# Side-chain replacements in a minibinder against a DUF1844 domain-containing protein

The starting design is a 70-residue, three-helix minibinder modelled against a DUF1844 domain-containing protein from Actinomycetota. Its first helix lies along a largely hydrophobic target surface, with the second and third helices adding contacts at either end.

Target sequence: MAEGAVPTEQELLESLDRIGVADVLVQALATTASIGFRRVSADTRDLPQVRLAIEALRALEPVLRESGADEAVVRDLEQARMNLQLAYAKAVTEHEQQPSDDGV

Starting design: SKELREKKILKFLLMILAYKYVKKKYPKNAEELNKIKDEYFIRKLESPDESAEEVFQDFMEALREFAKNN

Backbone model:
Amino acid sequence: MAEGAVPTEQELLESLDRIGVADVLVQALATTASIGFRRVSADTRDLPQVRLAIEALRALEPVLRESGADEAVVRDLEQARMNLQLAYAKAVTEHEQQPSDDGV
Amino acid sequence: SKELREKKILKFLLMILAYKYVKKKYPKNAEELNKIKDEYFIRKLESPDESAEEVFQDFMEALREFAKNN
């Protein structure tokens, strides 16, 4: 019944000129962090992907900050990166404590 | 193809815009909205054969349901 808060596809198309590069970058980095958290989990672990996510966040957070992005948004991304770094370090330590090749 | 890649990018941009508008309208429910956004953005990556149009339409319906309930 009440649909005023969710734009139609046509209204979105008419508003494309309002999207900024920072808007796209924020969502790309947020999704990158989410993938990193998935890839640090033991079930779907892919540590090279986690490292890539961390490196991307670290490299591009200053770009967002210089663009004038909302400070709360940048802070949220920084917190996500720091949490991901901690999880990555734990995952790497777990891997290093397991013999990689014992020949048996 | 170039045309398929451009259509996928367009639908992704529309999803970002829709999320931005709904988030502005419902700031108190941002955590719930973010979970919905993550589900669909990650779904697009995990199901590369799934139509970009279908993912977009499903996302828009999820946003409508979110707005209805909040």
């Amino acid at each position: 019944m009440a649909e005023g808060a969710v734009p139609t596809e046509q209204e979105l198309l008419e508003s494309l000129d309002r999207i900024g590069v920072a808007d796209v970058l924020v969502q790309a980095l947020a999704t990158t962090a989410s993938i990193g958290f998935r890839r640090v989990s033991a079930d779907t672990r892919d540590l090279p992907q986690v490292r890539l996510a961390i490196e991307a966040l670290r490299a591009l957070e200053p770009v967002l900050r210089e663009s004038g992005a909302d400070e709360a948004v940048v802070r949220d991304l920084e917190q996500a990166r720091m949490n991901l770094q901690l999880a990555y370090a734990k995952a790497v330590t777990e891997h290093e404590q397991q013999p990689s090749d014992d020949g048996v | 193809s170039k045309e398929l890649r451009e259509k996928k990018i367009l639908k992704f941009l529309l999803m970002i815009l829709a999320y931005k508008y709904v988030k502005k309208k419902y700031p108190k429910n941002a955590e719930e909205l973010n979970k919905i956004k993550d589900e669909y953005f990650i779904r697009k990556l995990e199901s590369p054969d799934e139509s970009a149009e279908e993912v977009f339409q499903d996302f828009m319906e999820a946003l409508r349901e979110f707005a209805k309930n909040n």

In helix 1, binder L10, L13, L14, I16, L17 and A18 cover target L12, L13, L16, I19 and V24, while binder K11 and K20 form salt bridges with target E9 and D23, respectively. Helix 2 meets target Q27, S34 and R38, and helix 3 meets target V6, E9 and L12.

All structures and effects described here are computational predictions, untested by experiment. Each candidate is compared with the parent sequence, meaning the best design up to that point.

1. Applied to the parent sequence, Y21H is predicted to strongly disfavor binding. Binder Y21, late in helix 1, rests against target P7, whereas the histidine variant cannot be placed reliably. A smaller, more polar ring may cover the proline less well, at least in this sequence background.

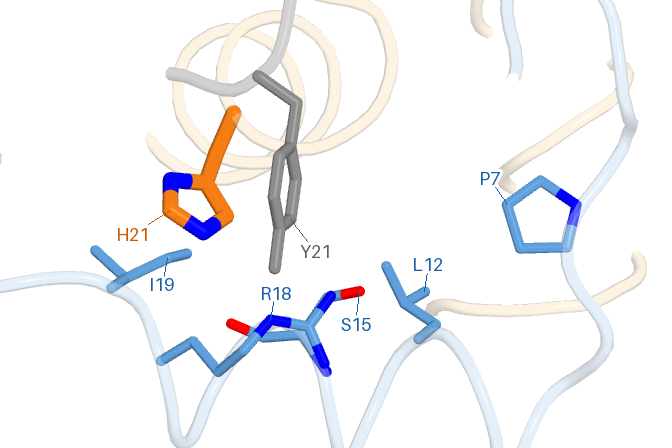
Binder Y21H near target P7, L12, S15, R18 and I19, with the old side chain in gray, the new one in orange and target residues in blue. Throughout, dashed lines are the polar contacts of just the one model drawn; the description keeps to bonds found in a majority of the models.

2. The Y21F variant shows essentially unchanged predicted binding. Phenylalanine keeps the contact with target P7 and also reaches target L12 and S15. The tyrosine hydroxyl therefore appears dispensable, but the added contacts bring no clear gain, and Y21 is retained.

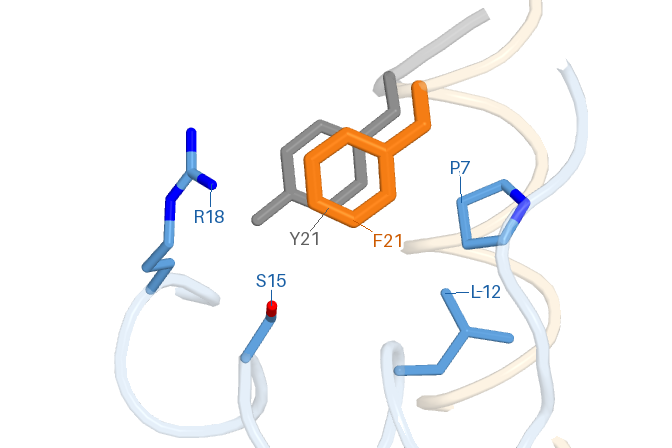
Binder Y21F with target P7, L12, S15 and R18.

3. F41V with F56Y is expected to weaken binding. In helix 2, binder position 41 trades target Q27 for T31 and S34. In helix 3, binder Y56 loses target L12 but keeps target E9, which binder L14 now also touches. Either lost aromatic contact could be responsible, and the pair is discarded.

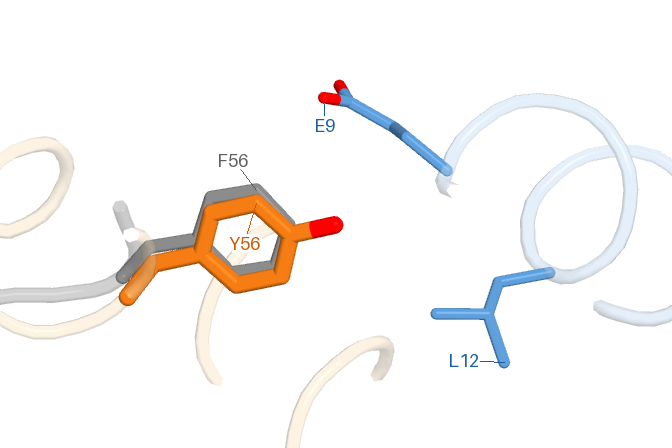
Binder F56Y with target E9 and L12.

4. In the parent sequence, R64I strongly disfavors modelled binding. Binder R64 in helix 3 lies against target V6. Although isoleucine might seem a natural partner for valine, the variant has no dependable bound arrangement, so contacts cannot explain the loss.

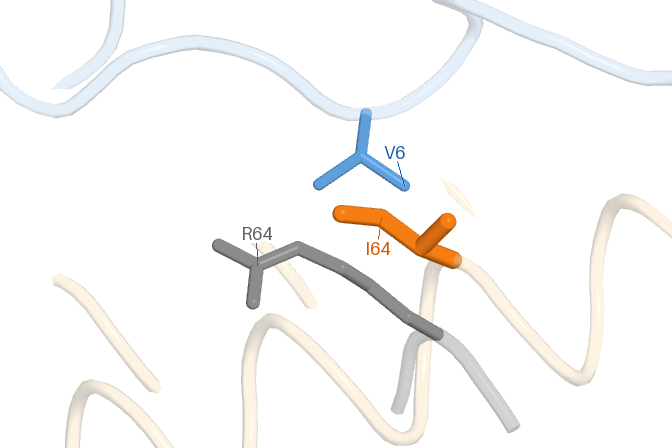
Binder R64I with target V6.

5. The L14E variant shows poorer predicted binding. Like the leucine it replaces in helix 1, the glutamate contacts target L12 and L13, but it brings a negative charge close to target E9. Binder L10 also loses target L13 and L16, while binder L17 gains target S15. Repulsion and the cost of placing a carboxylate among leucines are the likely causes.

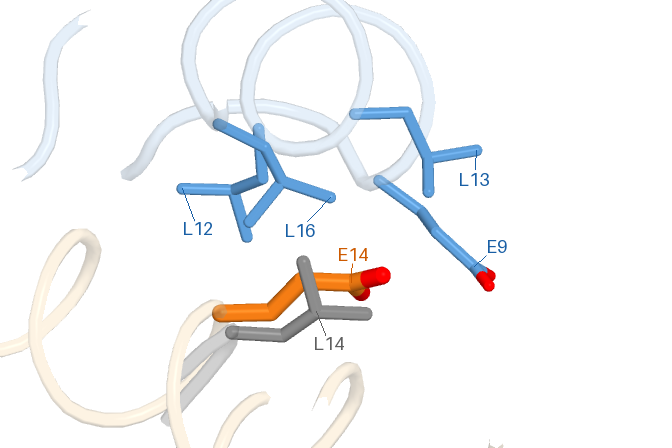
Binder L14E with target E9, L12, L13 and L16.

6. K20I with M60L is expected to weaken binding. Isoleucine at binder position 20 gives up the salt bridge to target D23 and finds no lasting partner. In helix 3, binder M60 sits against target L12, whereas the shorter leucine only grazes target V6 and L12. Both the lost charge pair and the looser packing may contribute.

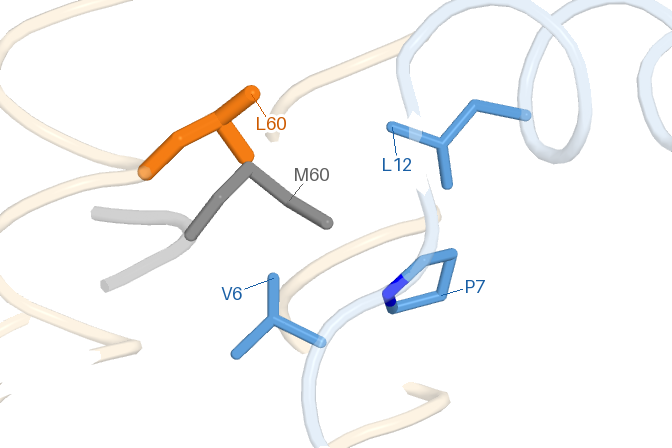
Binder M60L with target V6, P7 and L12.

7. Introduced into the parent sequence, Y21N is predicted to disfavor binding sharply. The ring that covered target P7 is removed, and the variant's position on the target becomes uncertain. Given that phenylalanine is tolerated, a small polar amide is probably a poor substitute for a ring against this proline.

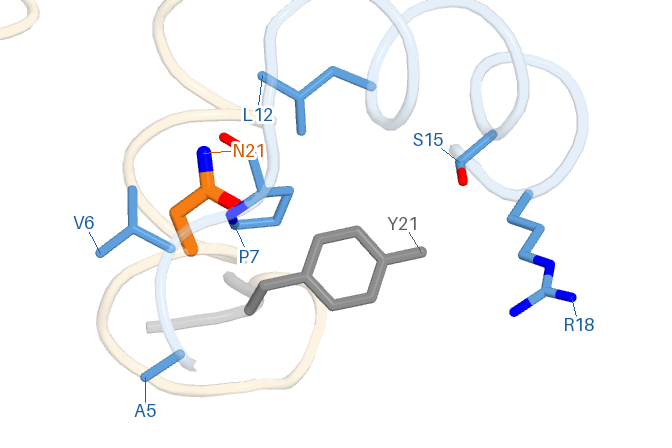
Binder Y21N, laid onto the parent's pose, with target A5, V6, P7, L12, S15 and R18.

8. The L17E variant shows much poorer computed binding. Binder L17, in the middle of the helix 1 binding face, contacts target L16 and I19. No reliable complex emerges with glutamate, plausibly because its charge would have to shed water against two nonpolar side chains.

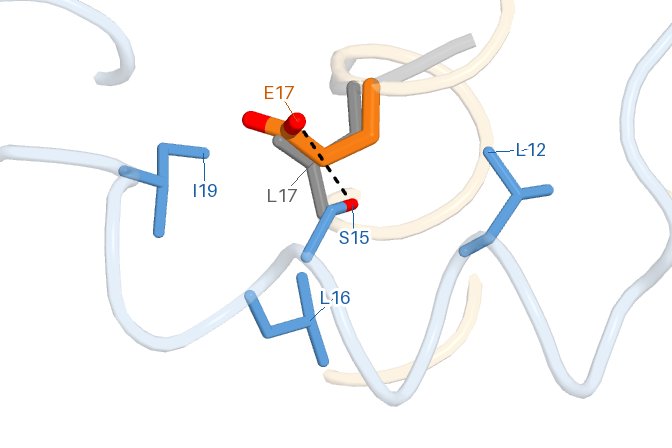
Binder L17E with target L12, S15, L16 and I19.

9. F12W with Y21H is expected to improve binding. In helix 1, binder F12 has no persistent target contact, but the larger tryptophan reaches target V24. Binder H21 keeps the contact with target P7, and binder L10 loses target L16. This candidate differs from candidate 1 only by F12W, so the tryptophan accounts for the recovery, perhaps by supplying another hydrophobic anchor. Whether histidine is preferable to tyrosine alongside W12 is untested. Both replacements enter the parent sequence.

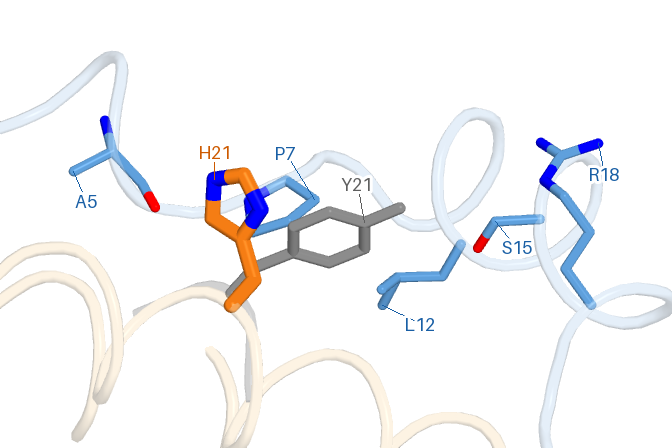
Binder Y21H with target A5, P7, L12, S15 and R18.

10. Applied to the new parent sequence, I42Y with L63F disfavors predicted binding. In helix 2, binder I42 touches target S34, whereas tyrosine meets target I35 and R38 and hydrogen-bonds to the latter. The hydrogen bond from binder D38 to target S34 is lost. Binder position 63 in helix 3 contacts target V6 either way. Added bulk at either site may disturb the fit, and neither replacement is kept.

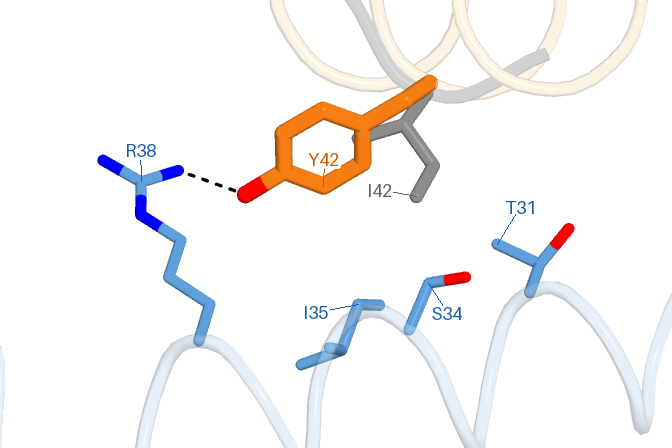
Binder I42Y with target T31, S34, I35 and R38.

11. The variant carrying K20R and F56L shows poorer modelled binding. Binder R20 preserves the salt bridge to target D23 but not lysine's packing against it, and binder L56 keeps target E9 but loses L12. New contacts from binder L10, L14 and M60 to target L16, E9 and T8, respectively, apparently do not compensate. The effects of the two replacements cannot be separated.

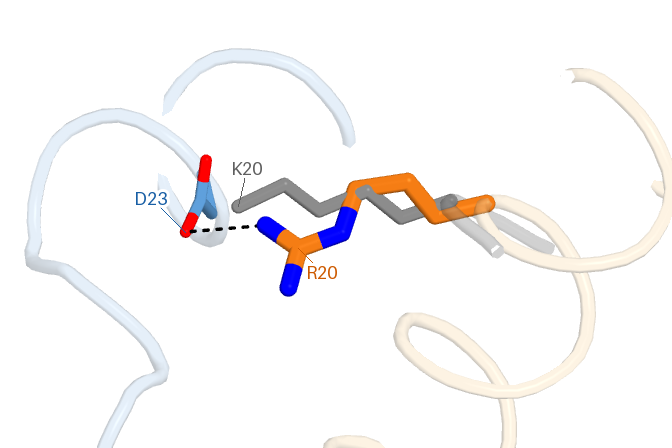
Binder K20R with target D23.

12. N34F is expected to improve binding. Neither asparagine nor phenylalanine at this position in binder helix 2 consistently touches the target, so contacts do not explain the gain. Phenylalanine suits a helix better and might stabilize the binder's own fold. The replacement is carried forward.

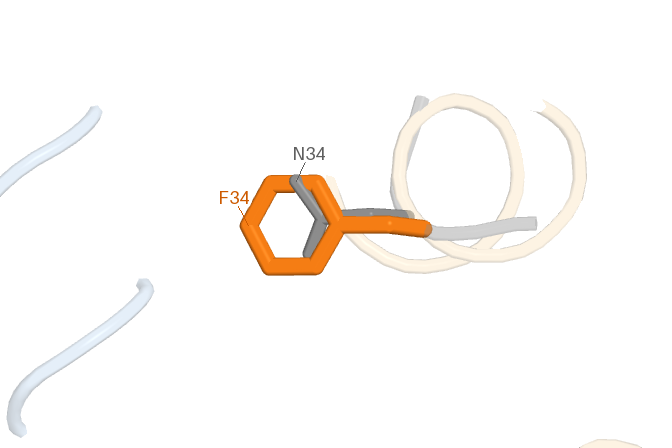
Binder N34F, with no target residue close enough to be drawn.

13. In the parent sequence, A67S is predicted to be roughly binding-neutral. Near the end of binder helix 3, both side chains only brush target A5 and V6, so an added hydroxyl probably matters little. A67 is retained.

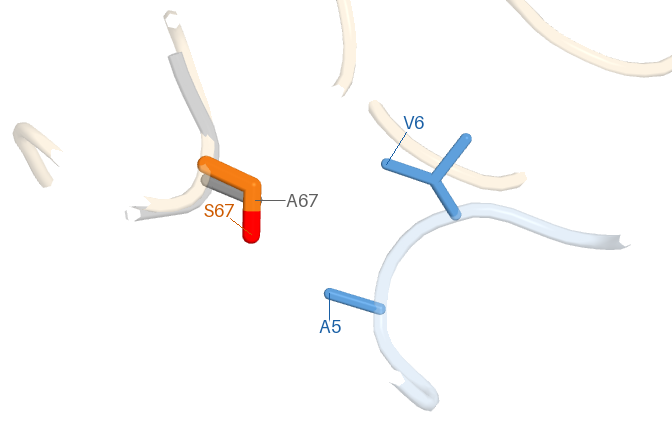
Binder A67S with target A5 and V6.

14. The variant carrying Y26Q and F56E shows far poorer predicted binding. Binder Y26, in the loop after helix 1, covers target A5, and binder F56 covers target E9 and L12. With both rings gone, the binder cannot be positioned with confidence. Lost packing and repulsion between binder E56 and target E9 are both plausible causes.

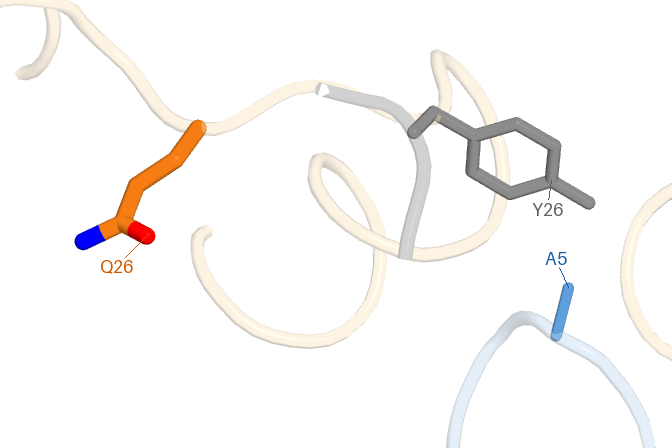
Binder Y26Q, laid onto the parent's pose, with target A5.

15. F56R is expected to weaken binding. The arginine stays against target E9 and forms a salt bridge with it, but loses target L12, and binder K11 loses its own bridge to that glutamate. Binder L10 regains target L16, and binder K25 hydrogen-bonds to the backbone of target G4. The replacement seems to exchange one salt bridge for another while sacrificing a hydrophobic contact.

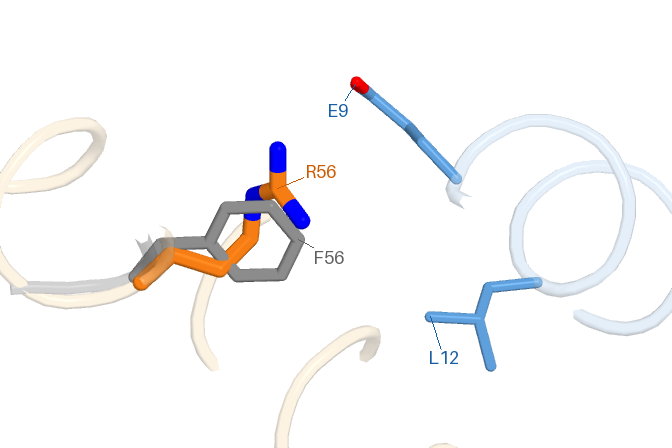
Binder F56R with target E9 and L12.

16. Applied to the parent sequence, K44Q favors computed binding. This position in binder helix 2 has no sustained target contact before or after, leaving the gain unexplained by contacts. Removing a positive charge might act through the binder's fold or through longer-range electrostatics. The replacement is kept.

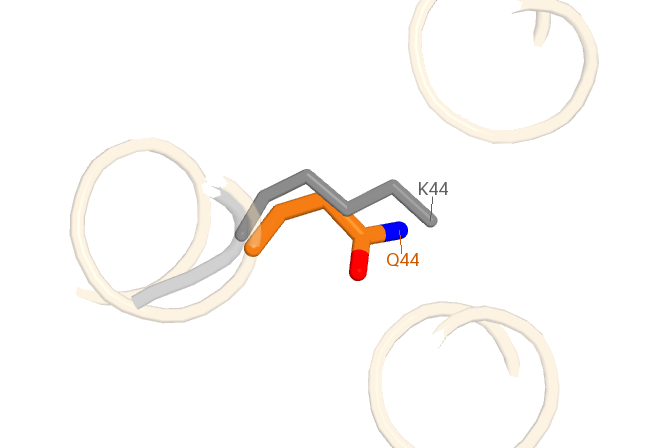
Binder K44Q, with no target residue near enough to be drawn.

Candidate 16 is the best design overall. It carries F12W, Y21H, N34F and K44Q, its interface is modelled with confidence, and its predicted binding is far better than that of the starting design.

Final design: SKELREKKILKWLLMILAYKHVKKKYPKNAEELFKIKDEYFIRQLESPDESAEEVFQDFMEALREFAKNN

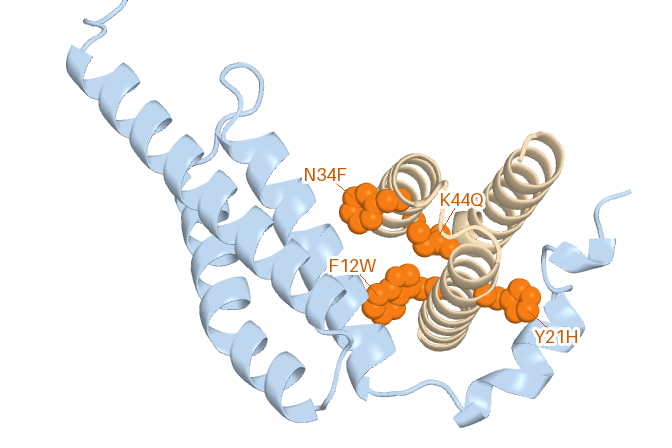
The final complex, with the target in pale blue, the binder in pale orange and the side chains changed by F12W, Y21H, N34F and K44Q as orange spheres.

Against this target, the predictions favor a hydrophobic face on helix 1, with binder L14 and L17 covering target L12, L13, L16 and I19, and binder W12 extending that face to target V24. Binder K11 and K20 complement target E9 and D23. A ring at binder position 21 suits target P7: tyrosine and phenylalanine are comparable, while histidine fares well only alongside W12.

On helix 3, the predictions favor binder R64 beside target V6 and binder F56 spanning target E9 and L12. Every candidate that alters F56 fares worse. Binder Y26, K20, F41, I42, M60 and L63 also seem worth preserving, although they are varied only in paired replacements. Away from the interface, binder F34 and Q44 are preferred. The predictions argue against glutamate in the hydrophobic face, a small polar residue opposite target P7, and new polar contacts gained at the expense of existing packing.